The starting design is a 68-residue minibinder that lays its first two helices against a mostly helical patch on a corrinoid adenosyltransferase from Bacillota. The structures and binding outcomes here are all computed predictions, and none has been measured in an experiment.

Target sequence: MKITTKTGDQGSTDVRNQRLEKDHPLIGTLGLIDEVMASFIYAQANYPEKLDEFKDRVQELVLMSAIVAGYKTIDAFKQELITNLETTIDAVQHLDLDWYYPFNDVYRATLNVLRTQVRKMERSIIATFKETTDYPIIRIYVNRLSDYIFALMNKV

Starting binder: SDEDIDILVRIAIYMAVFDEPDEAADFLIDFTREYLGPEAAEEAADRLLERYGDRVSPELKEAIRERM

Computed backbone of the complex, before any changes:
Amino acid sequence: MKITTKTGDQGSTDVRNQRLEKDHPLIGTLGLIDEVMASFIYAQANYPEKLDEFKDRVQELVLMSAIVAGYKTIDAFKQELITNLETTIDAVQHLDLDWYYPFNDVYRATLNVLRTQVRKMERSIIATFKETTDYPIIRIYVNRLSDYIFALMNKV
Amino acid sequence: SDEDIDILVRIAIYMAVFDEPDEAADFLIDFTREYLGPEAAEEAADRLLERYGDRVSPELKEAIRERM
């Protein structure tokens, strides 16, 4: 009876630990989004004529950060953001695309680094959605984002 | 942590560029206070104003000060 009311202490400890882990992973995910935005900017700054569209990607990631943090509603994240990525992906679907390592090709090497960072960010977002609100449209967007970068690596 | 505060400051600055300064200030102060505590929220505000004050809009700075 009173030993079972000490269950509240045990439960409080568990809840506190769960909240700390949940809250900490959310900030970690915001940090990965920040890192990916920095990498998009780095790529755009080095290749401004080829990658001017990366300004739009950064704006989309800022919106995503605000939604993930709970300071914008999901309604602001429009389907067109996904469709725009898919247009680029679809442009190279007819090619026989092989994975390759872009040695001596700083442009594609830069994009490849970004692609791997986007995939790391995607994993963090998926893990965060297990502990918070799940947004399927964001899951789709971040999944397409790495494919979009891979498609850019394979354009002439 | 100190790195966590830097992350939140950078995101708030990006939000102010692409969105409303009031929403960016709400994020910086209220999110930091909720997840890292009131001392971290005060540090986040001070850090933004001290390190980035010359590079951000007067509207963002005022919105931050109003919430301190």

On helix 1, the binder's I7 and I11 meet target L30, R10 forms a salt bridge with target D34, and Y14, M15 and F18 cover a stretch that includes target M37, I41, V62 and A66. On helix 2, the binder's F27 and F31 share target L30, A69 and Y71. The binder's D19 and E23 both pair with target K72. Substitutions always refer to the binder, and each trial is compared with the template, meaning the best design so far.

Trial 1 is D30M, and this variant is predicted to bind the target about equally well. The aspartate, on helix 2, only grazes target Y71, while methionine lies against it. Sulfur and an aromatic ring often pair well, but the added contact seems worth little here, and the template stays.

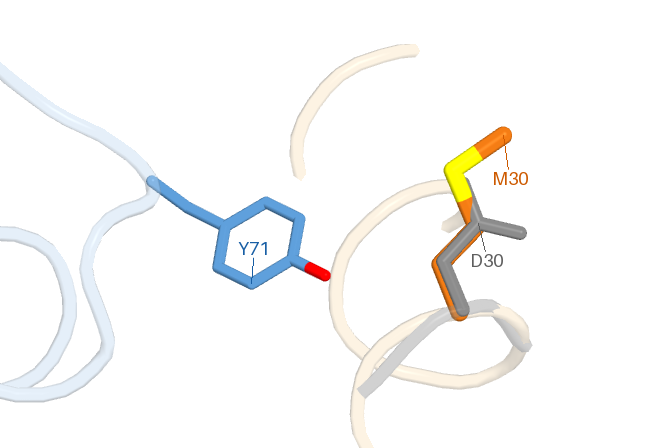
D30M beside target Y71, with the old side chain in gray, the new one in orange and target residues in blue. Only one of the repeated predictions is pictured each time, with dashes for its possible hydrogen bonds; only those that persist from model to model count as bonds in the text.

Trial 2 makes L8P and L36I, and the binder is predicted to grip more loosely than the template. Originally L8 on helix 1 brushes target L30, and L36 on helix 2 rests on target I27. The variant has no reliable pose, so its contacts can't be read. Proline inside a helix removes a backbone hydrogen bond, which makes it the natural suspect, but the substitutions aren't tested separately. Neither is kept.

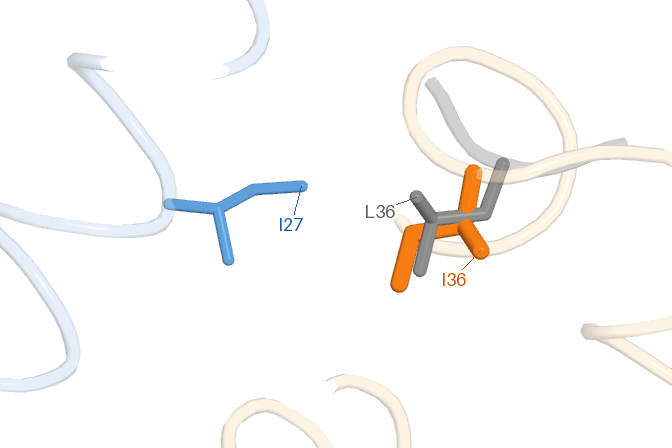
L36I near target I27, with the variant overlaid on the earlier design's pose.

Trial 3 alters the binder by F18Y, and its predicted grip tightens. Phenylalanine on helix 1 touches target Q59 and V62. Tyrosine keeps both and also reaches V58. The likely benefit is a ring that covers a little more surface, with a polar tip suited to a partly exposed site. F18Y goes into the template.

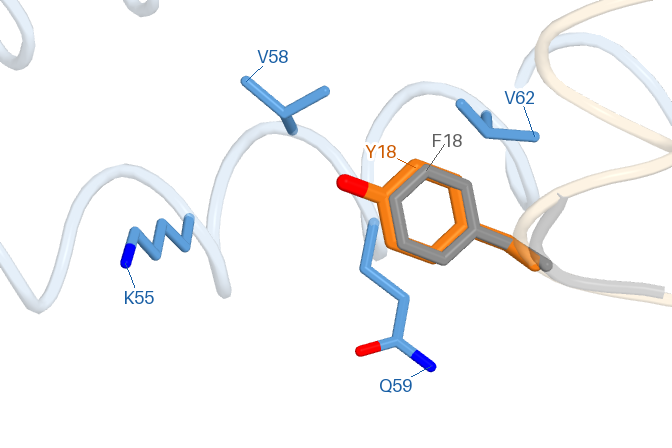
F18Y among target K55, V58, Q59 and V62.

Trial 4 pairs R10K with M15L, both on helix 1, and the variant is predicted to bind far worse. Lysine preserves the salt bridge to target D34 but loses the packing that arginine also supplies there. Leucine touches target V62 instead of A66, where methionine sits. Charge and hydrophobicity are conserved, so side-chain shape and reach presumably matter, though the loss can't be assigned to either position. Both are dropped.

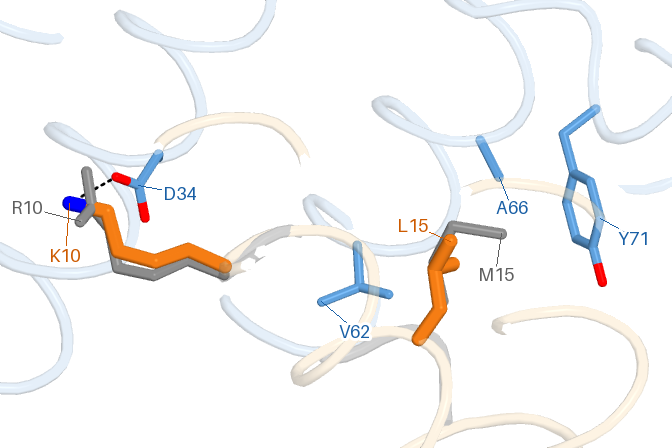
M15L and R10K with target D34, V62, A66 and Y71.

Trial 5 makes E23P and F31W on helix 2, and the expected grip is much looser. In the template, E23 pairs with target K72, while F31 nestles among target L26, I27, L30, A69 and Y71, with a backbone hydrogen bond to Y71. The variant can't be placed with confidence. Tryptophan may be too big for that niche, proline may disturb the helix, or both. The template is unchanged.

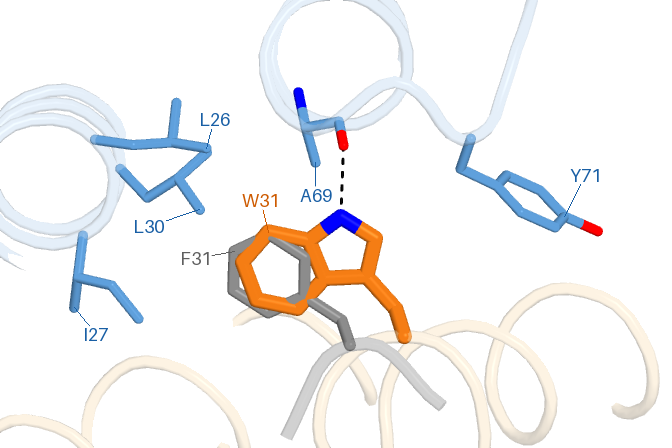
F31W with target L26, I27, L30, A69 and Y71.

Trial 6 introduces D19I, which tightens the modeled grip. The helix 1 aspartate's salt bridge to target K72 gives way to an isoleucine nestled against both K72 and V62. Nearby, binder I11 shifts from target L30 to S65. Lysine has a long hydrocarbon stem, and covering it along with a valine plausibly pays more than an exposed ion pair that competes with water. D19I is carried forward.

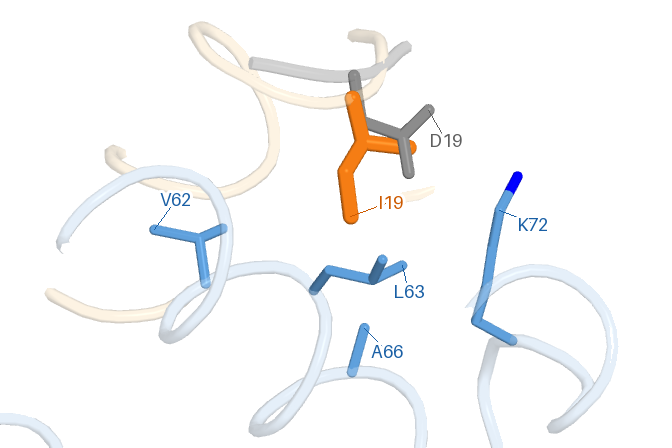
D19I with target V62, L63, A66 and K72.

Trial 7 is D30E, and predicted binding is about the same. In the current template the aspartate already leans on target Y71, and glutamate does likewise, while binder I11 loses touch with target S65. Together with the methionine result, this suggests that position 30 is tolerant. The aspartate stays.

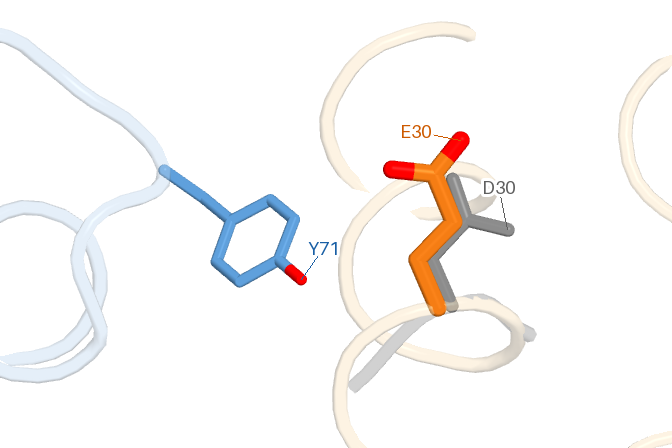
D30E next to target Y71.

Trial 8 makes D4E, and the binder is expected to hold on about as tightly as the template. Either acid, near the start of helix 1, rests against target I27. The extra methylene finds no new partner, and the substitution is not adopted from this trial.

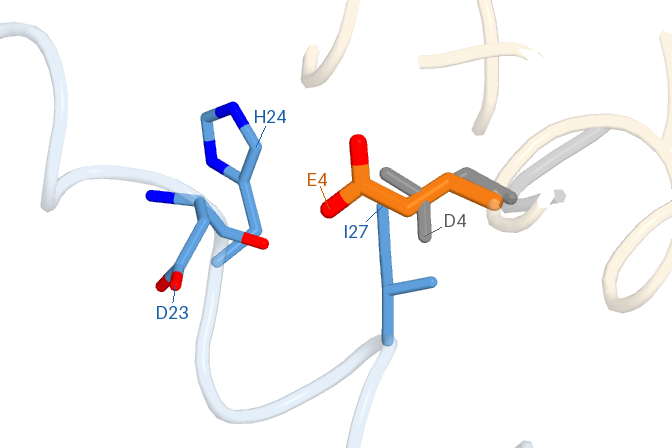
D4E with target D23, H24 and I27.

Trial 9 changes the binder by Y18L, and the computed grip loosens sharply. Leucine still touches target Q59 and V62 but no longer reaches V58, and the neighboring binder I19 comes off target K72. Since tyrosine beats both phenylalanine and leucine, I would infer that the site rewards a long, flat ring, which may also help seat this end of helix 1. Y18 remains.

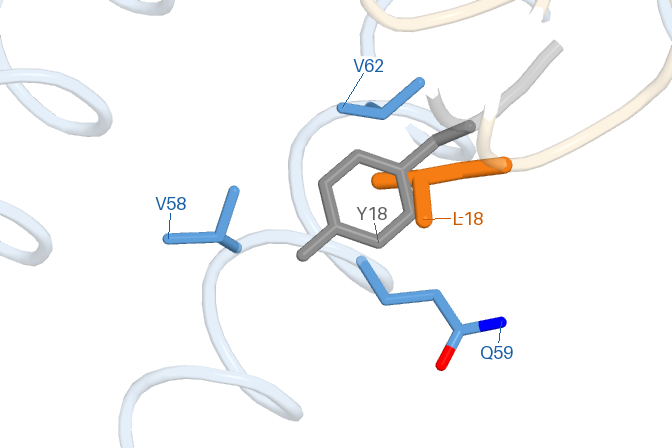
Y18L against target V58, Q59 and V62.

Trial 10 is F31Y, and this variant is expected to bind much worse. Tyrosine sits among the same target residues as phenylalanine, but the backbone hydrogen bond to target Y71 disappears. Binder D26 and D30 also leave Y71, and binder Y35 leaves target L26. A hydroxyl in this snug, largely nonpolar niche seems to nudge helix 2 out of place. The same chemical change is favored at position 18, so the surroundings evidently decide its value. F31 stays.

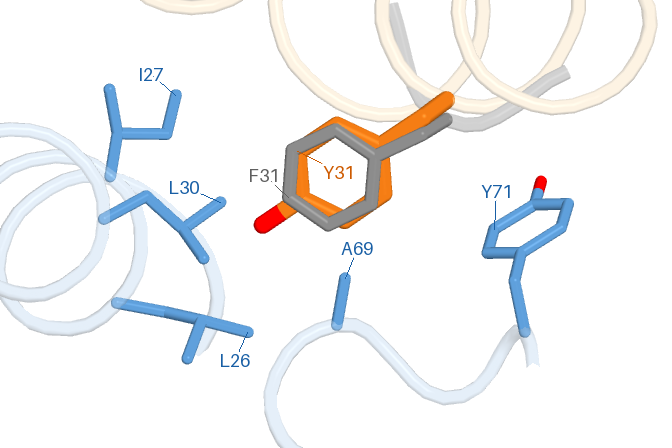
F31Y among target L26, I27, L30, A69 and Y71.

Trial 11 makes D26V, and the predicted grip is about as tight as before. Aspartate and valine at this helix 2 position both lie against target Y71. As with binder position 30, a more hydrophobic neighbor for that ring brings no clear gain, so the template stands.

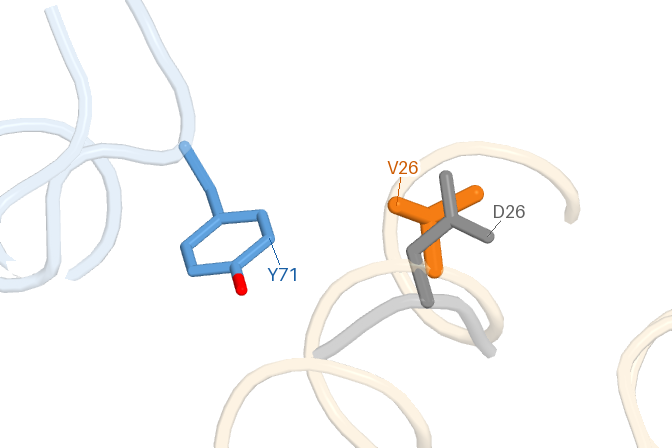
D26V beside target Y71.

Trial 12 combines D4E and E23I, and the modeled grip tightens. Position 4 still rests on target I27. At position 23, glutamate both lies along target K72 and forms a salt bridge with it, whereas isoleucine keeps only the packing. Binder I11 loses target S65, and binder D30 loses target Y71.

D4E alone makes little difference on this same template, so E23I is the likelier source of the gain. That echoes position 19, where a branched hydrocarbon also outdoes an acid beside K72. Both substitutions enter the template.

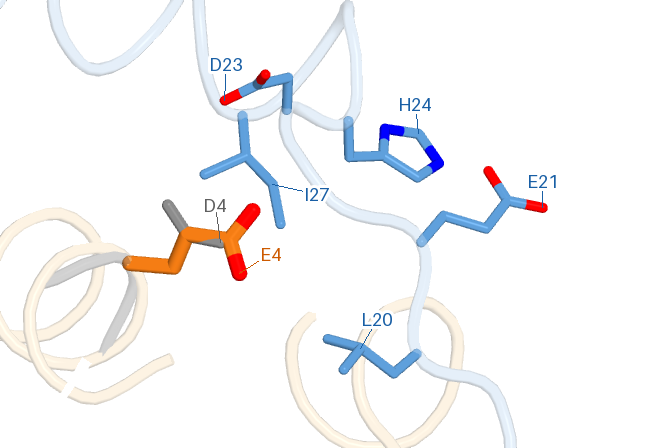
D4E near target L20, E21, D23, H24 and I27, with the old binder overlaid on the new pose.

Trial 13 brings in I23Y and P38S, and computed binding is far worse. Tyrosine still lies against target K72, and position 38, on helix 3, has no lasting target contact as either proline or serine. Binder I7 and I11 even pick up target I27 and L30, respectively. These contacts don't explain the drop. The ring could fit poorly, or losing the proline could affect the binder's fold. Both substitutions are discarded.

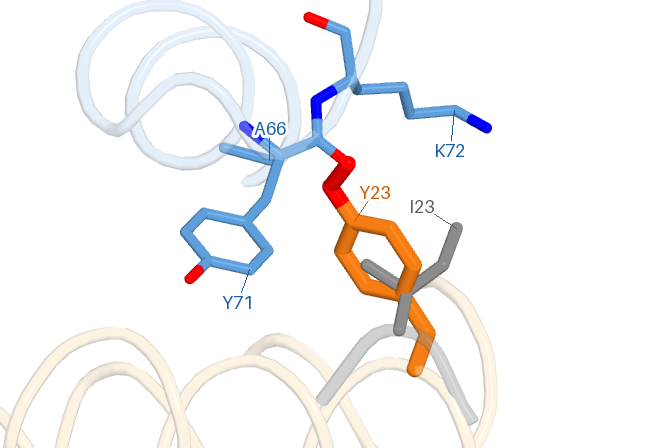
I23Y with target A66, Y71 and K72.

Trial 14 makes E4Q and I11Y on helix 1, and the binder is expected to grip more loosely. Glutamine keeps the contact with target I27. Isoleucine at position 11 touches target D34, whereas tyrosine spreads over target L30, D34, M37 and S65 and hydrogen bonds to the backbone at L30 and D34. Binder Y14 gains a hydrogen bond to D34 too.

However, binder L8 loses target I27, R10 loses its packing against target D34, and Y14 loses target I41. The bulky ring may be making its contacts at its neighbors' expense, although a contribution from E4Q can't be excluded. Neither is retained.

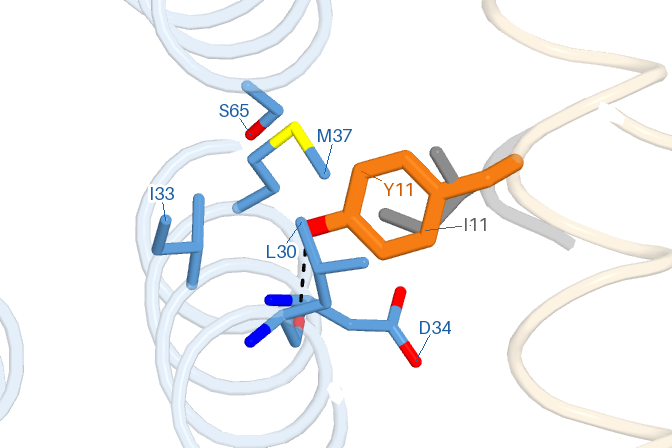
I11Y among target L30, I33, D34, M37 and S65.

Trial 15 alters the binder by M15S, and its predicted grip becomes much weaker. Methionine reaches target A66, while serine only skims V62. Binder I11 moves from target D34 to L30, and binder D30 regains target Y71. A small residue like alanine leaves room for a long partner, and serine probably leaves that space empty. The M15L variant also loses A66, which fits this reading, though it carries R10K as well. M15 stays.

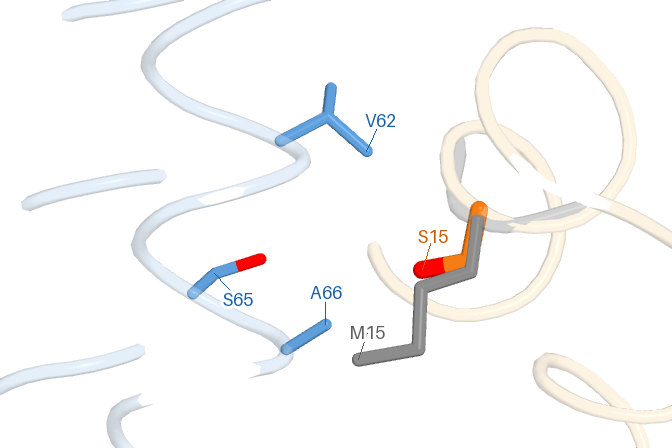
M15S with target V62, S65 and A66.

Trial 16 is F31R, and the variant is predicted to bind worse. Arginine hydrogen bonds to target Y71 and the backbone of A69 and still lies against Y71, but it gives up phenylalanine's packing with target L26, I27, L30 and A69. Elsewhere, binder I7 gains target I27, M15 gains target S65, and D30 hydrogen bonds to target Y71, while binder I23 slips off target K72. The new polar bonds may soften the loss compared with F31Y, but they apparently can't replace a ring filling the hydrophobic niche. F31 is kept.

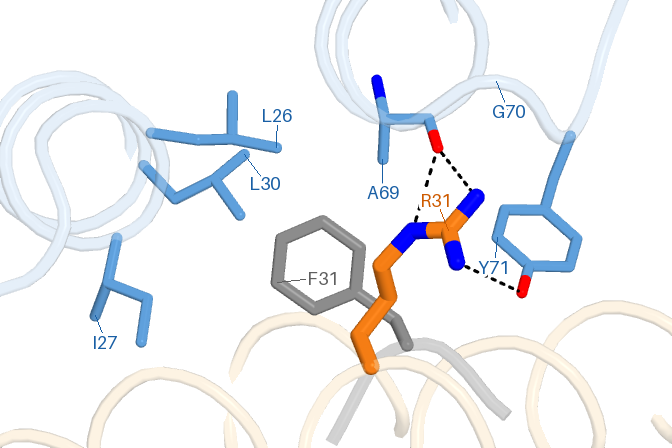
F31R with target L26, I27, L30, A69, G70 and Y71.

The best design overall is the template from trial 12, carrying D4E, F18Y, D19I and E23I. It is predicted to bind far better than the starting design, and its interface is modeled with confidence.

Final binder: SDEEIDILVRIAIYMAVYIEPDIAADFLIDFTREYLGPEAAEEAADRLLERYGDRVSPELKEAIRERM

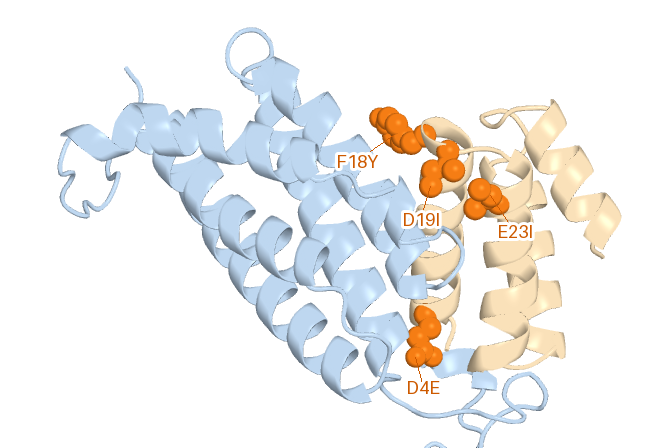
The whole final complex, with the target in pale blue, the binder in pale orange and the side chains that differ from the start as orange spheres.

For this target, the predictions favor close nonpolar packing from two helices. On helix 1, that means methionine at position 15 to reach target A66, and tyrosine at 18 to span target V58, Q59 and V62. On helix 2, it means phenylalanine at 31, in the niche formed by target L26, I27, L30, A69 and Y71. Beside target K72, isoleucine is preferred to an acid at binder position 19, and probably at 23.

Binder I7, Y14 and F27 supply further packing, though they are never varied. Binder R10 and I11, both against target D34, look worth keeping on the evidence of paired substitutions. Binder positions 4, 26 and 30 tolerate the single changes tried.

The models argue against shortening the side chains at 15 and 18 or putting a hydroxyl or a charge at 31. More tentatively, they disfavor proline in the binding helices, tyrosine at 11 or 23, and tryptophan at 31. An added hydrogen bond or a retained salt bridge is not expected to help if it costs the surrounding packing.